Biochemist: The target is a peptidoglycan binding-like domain-containing protein from Actinomycetes.

Target sequence: MPLQSPLFVDDARLNACLVQDSAHVTQGSSGPHVAKIQLALLMIDGLAIDPAEIDAESYGASTASAVLAFKTARSILGPGQVTPDDIVGKRTVAALDAELLTKQSALDGIPQDYCGNENEAIA

Starting minibinder: MDEKFLKAVLEAAKAGKEIPPEEVKAMLKKYGFKLLATDYYDKKSGREVIFAMLYSKKSGRVISFIADDLTLDDLEKIMKELQ

Structural biologist: Every structure and outcome here is a computed prediction, not a measurement.

Biochemist: What does Y40→W + F65→Y do to the binder?

Structural biologist: Predicted affinity is much lower. In the starting template, strand residues Y40 and F65 rest against target P6 and P111, respectively. The larger rings may fit those prolines poorly, but the variant has no reliable pose to check.

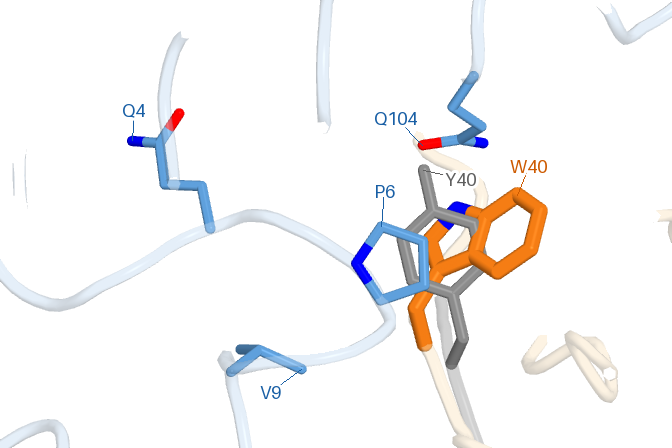
Y40→W overlaid on the template's pose near target P6 and V9, with the old side chain gray, the new one orange and target residues blue. Each close-up shows one of several predicted models, with close polar atoms joined by dashes; a bond that most other predictions lack is treated as absent in the text.

Biochemist: And V62→M + L82→P?

Structural biologist: It ranks far worse, with its placement uncertain. V62, on strand 3, sits against target L42 and M43, while L82 only grazes target Y114. Methionine could crowd that hydrophobic patch, or proline could disturb the binder's last helix.

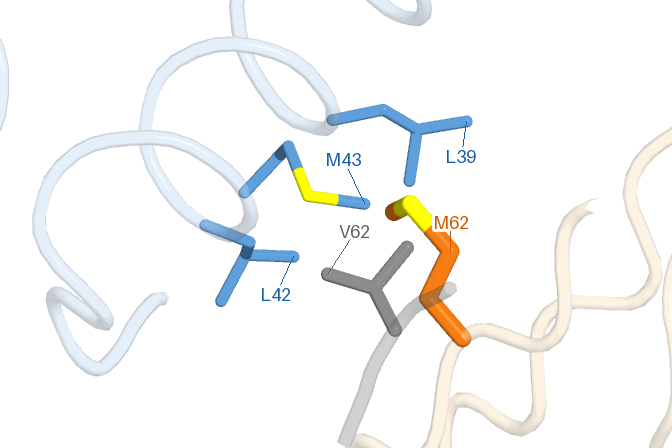
V62→M on the template's pose, beside target L39, L42 and M43.

Biochemist: How about L36→S + K44→R?

Structural biologist: Predicted binding is weaker, and no dependable pose emerges. Binder L36, on strand 1, nestles against target L7, K36 and L39, while loop residue K44 forms a salt bridge with target D108. Arginine keeps the charge, so small, polar serine is the likelier culprit, though neither is tested alone.

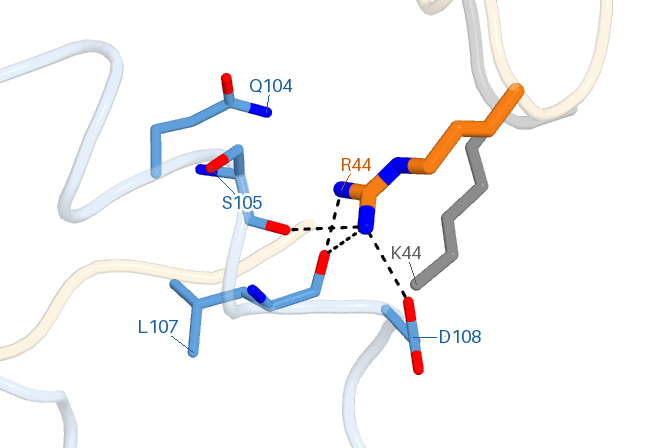
K44→R near target L107 and D108.

Biochemist: What happens with I19→Q + S64→D + I78→K?

Structural biologist: Predicted affinity is much higher, and this becomes the template. On strand 3, S64 only brushes target M43 and L107. D64 lies against target M43 and Q104 and hydrogen-bonds to target S105, including its backbone, which suits a carboxylate acceptor. Loop position 19 has no steady contact before or after, and helix position 78 gives up target Y114. The pose shifts, bringing binder Y40 onto target V9 and L107, and binder I66 onto target A106. Aspartate is a plausible contributor, but three substitutions share the result.

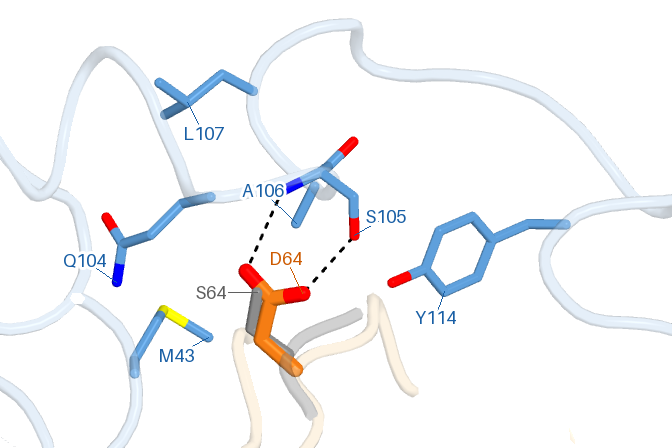
S64→D among target M43, Q104, S105 and A106.

Biochemist: What about Y55→L + G60→V + I66→P?

Structural biologist: That is predicted to bind far worse, with no trustworthy pose. Y55, on strand 2, covers target L39, L42 and I54. On strand 3, G60 skims target L42 and I66 meets target A106. Leucine may cover less, valine may crowd, and proline removes a backbone hydrogen-bond donor that a strand often needs.

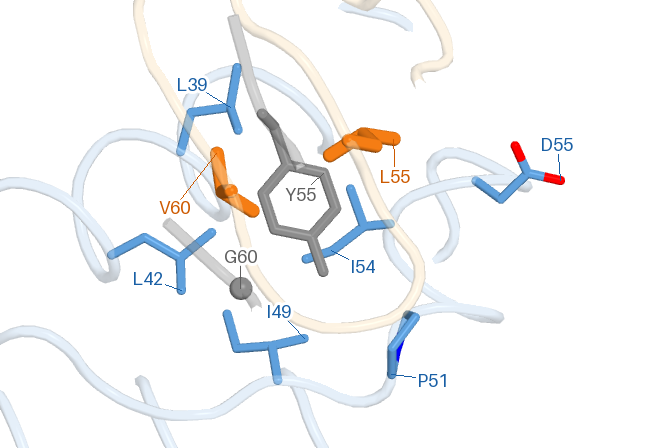
Y55→L and G60→V on the template's pose, near target L39, L42 and I54.

Biochemist: And M53→I + K78→I?

Structural biologist: Predicted binding is much weaker. M53, on strand 2, spans target L7, L39 and M43, but isoleucine misses M43, perhaps because it is shorter and branched. Restoring I78 recovers no steady contact. The pose shifts, separating binder Y40 from target L107 and binder I66 from target A106.

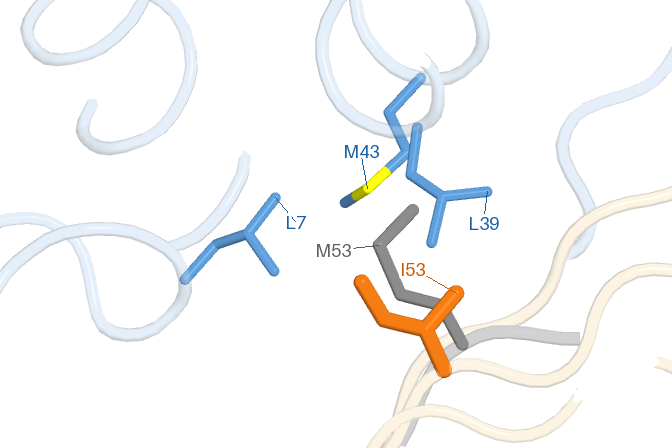
M53→I with target L7, L39 and M43.

Biochemist: How does F5→I + D64→T + D74→H fare?

Structural biologist: It ranks far worse, and its pose is unresolved. Helix residues F5 and D74 have no steady target contact, although they could matter to the fold. Threonine removes the carboxylate that D64 offers target S105, a possible cause.

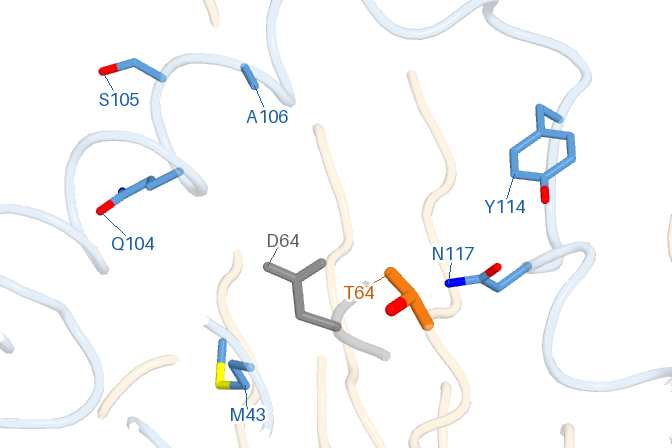
D64→T near target M43, Q104 and S105.

Biochemist: What of Y55→Q + D64→N?

Structural biologist: Predicted affinity is far lower, again without a reliable pose. Glutamine puts a polar amide where an aromatic ring covers hydrophobic target L39, L42 and I54. Asparagine keeps aspartate's shape but loses its charge and swaps an acceptor for a donor. Either could be responsible.

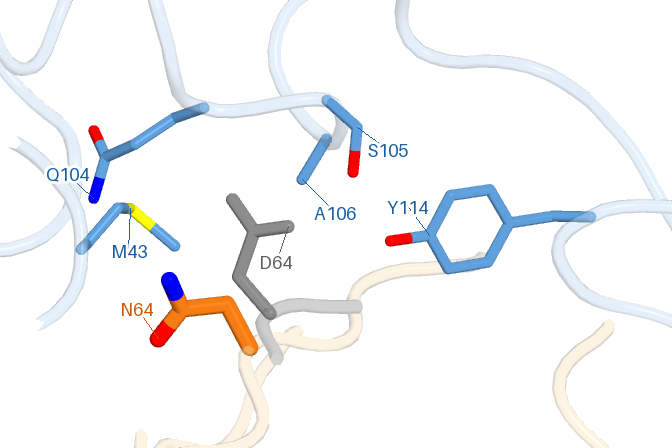
D64→N on the template's pose, beside target Q104 and S105.

Biochemist: And F51→L + D69→E?

Structural biologist: The pair is expected to reduce affinity sharply, and placement is uncertain. F51, on strand 2, touches target P6, L7, Q104 and A106, whereas loop residue D69 has no steady partner. I suspect leucine cannot replace the ring's broad face.

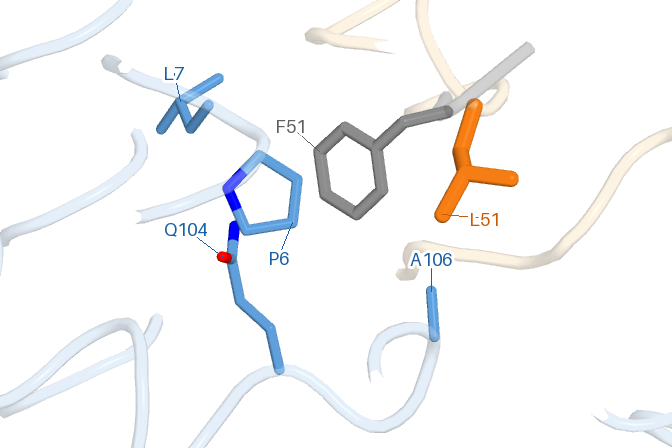
F51→L on the template's pose, among target P6, L7, Q104 and A106.

Biochemist: What comes of Y40→L + D42→Y + I66→V?

Structural biologist: Predicted binding is much weaker, with no firm pose. Y40 reaches target P6, V9 and L107, I66 meets target A106, and D42, on strand 1, has no steady contact. Shrinking both contacting side chains may loosen the packing.

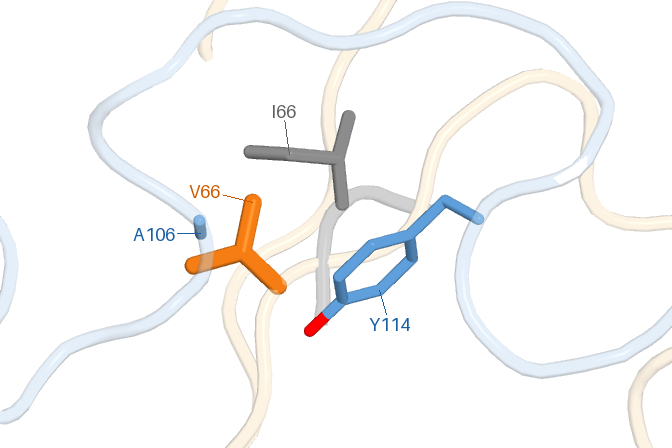
I66→V on the template's pose, near target A106 and Y114.

Biochemist: How about E3→V + Y40→L + F51→I?

Structural biologist: It is predicted to bind far worse and cannot be placed reliably. E3, in the first helix, makes no steady contact. Y40 and F51 both lie against target P6, and aromatic faces pack well on proline, so losing both rings is a plausible explanation.

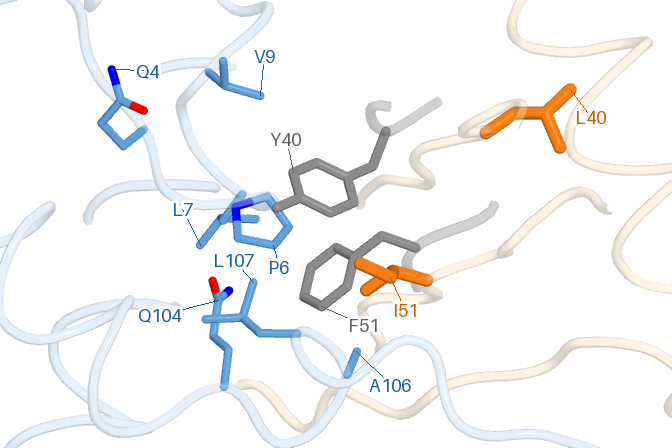
F51→I and Y40→L on the template's pose, around target P6, L7 and V9.

Biochemist: And I63→M + L72→P?

Structural biologist: Predicted affinity is higher, making this the template. Position 63, on strand 3, only grazes target M43 either way, and position 72, in the last helix, has no steady contact, so local contacts don't explain it. Elsewhere, binder E18 gains a salt bridge to target K36, binder Q19 hydrogen-bonds to target E57, and binder K34 to the backbone of target I54. Binder Y55 and K57 lose their packing on target L39 and D55, respectively.

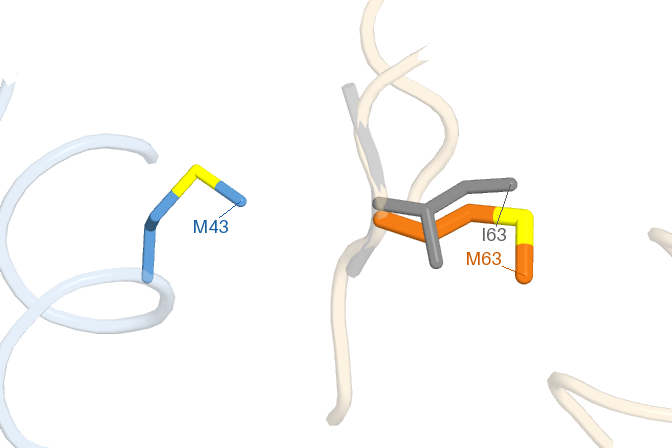
I63→M beside target M43.

Biochemist: What does F51→I + V62→I give?

Structural biologist: It ranks far worse. Position 51 keeps target P6 but trades Q104 for L107, while I62 adds target L39 to L42 and M43. The pose shifts: binder D64 and I66 gain target L107 and G109, but binder Q19, L36 and Y40 lose target E57, L7 and V9, respectively. The new packing apparently fails to compensate.

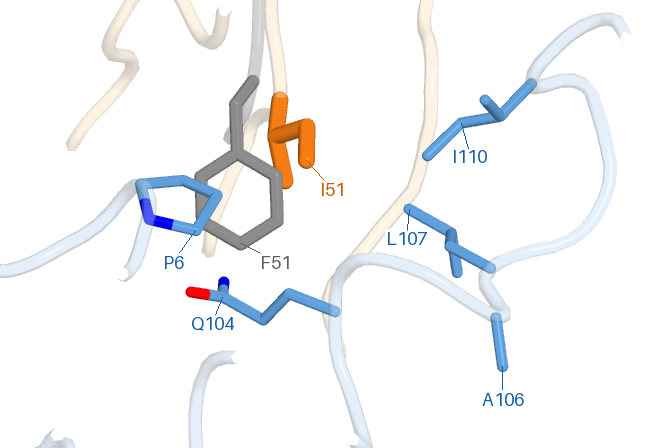
F51→I near target P6, Q104 and L107.

Biochemist: And K29→V + D42→N + R47→G?

Structural biologist: These are expected to reduce affinity greatly, and the pose is undetermined. K29, in helix 2, pairs with target D55, and D42 now rests on target I110. R47, on strand 2, forms a salt bridge with target D113 and hydrogen-bonds to the backbone of target P111. Removing two positive partners for target aspartates is probably costly.

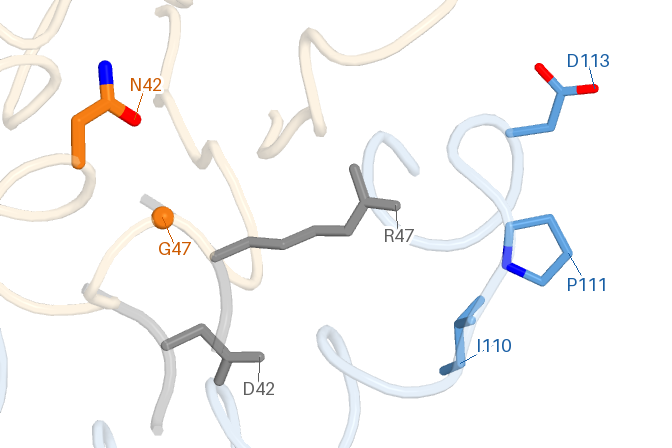
R47→G and D42→N near target I110, P111 and D113.

Biochemist: What about M53→L + K57→R + F65→H?

Structural biologist: Predicted binding is much weaker, in a different pose. L53 keeps target M43 but loses L7 and L39. In a loop, R57 retains target P51 and adds a salt bridge to target D55, while H65 loses phenylalanine's light touch on target A106. As with isoleucine, a branched residue at 53 seems unable to span the patch.

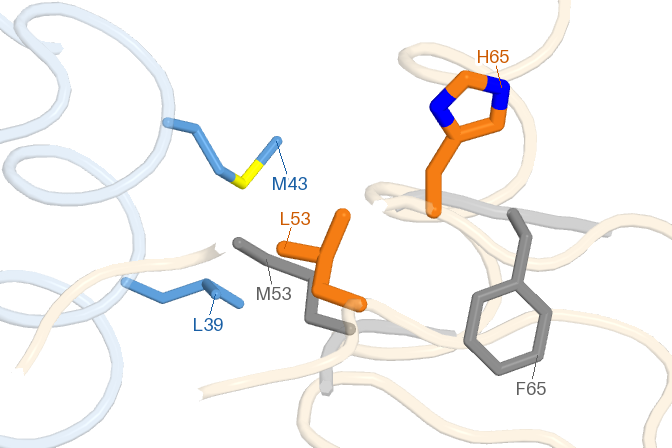
M53→L and F65→H near target L39 and M43, with the template overlaid on the variant's pose.

Biochemist: And K29→P + K43→E + F65→Y?

Structural biologist: Predicted affinity is far lower. Proline removes the salt bridge to target D55 and may distort helix 2. Y65 loses the faint contact with target A106, and loop position 43 has no steady partner either way. The pose shifts, breaking the polar links that binder E18, Q19 and K34 had gained.

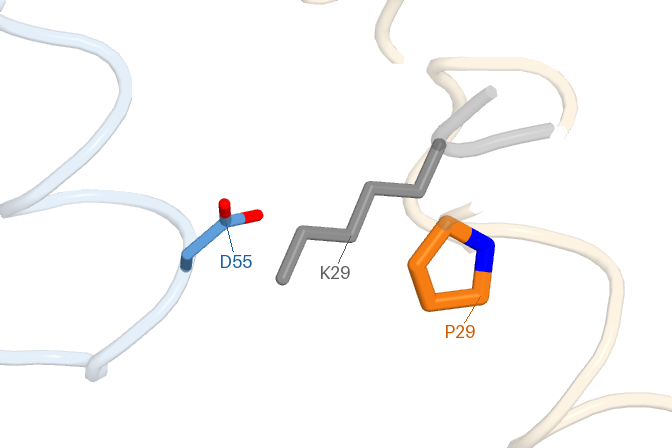
K29→P near target D55.

Biochemist: Which design is best overall?

Structural biologist: The one carrying I19→Q + I63→M + S64→D + L72→P + I78→K. It ranks far better than the start, with a confidently predicted interface.

Final sequence: MDEKFLKAVLEAAKAGKEQPPEEVKAMLKKYGFKLLATDYYDKKSGREVIFAMLYSKKSGRVMDFIADDLTPDDLEKKMKELQ

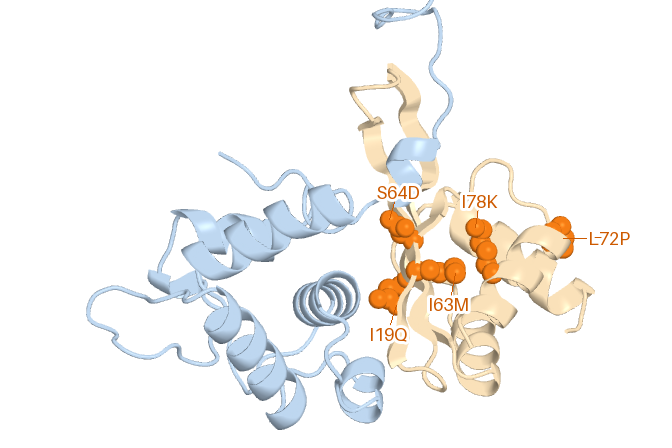
The whole final complex, with the target pale blue, the binder pale orange and side chains that differ from the start as orange spheres.

Biochemist: So what does this target want from a binder?

Structural biologist: The predictions favor a sheet presenting hydrophobic L36, flexible M53, aromatic Y55 and compact V62 to target L7, L39, L42, M43 and I54. They favor rings at binder 40 and 51 against target P6, and aliphatic V49 and I66 against target I110. Aspartate is favored at binder 64, near target Q104, although its hydrogen bonds to target S105 are not seen in the final design.

Around that core, binder K29, K34 and R47 offer positive charge to target D55, E57 and D113, while binder E18 pairs with target K36 and binder Q19 with target E57.

With the caveat that substitutions always come in groups, the predictions argue against replacing the interface rings, branching at 53, enlarging 62, putting polar residues on the hydrophobic patch or removing those salt bridges.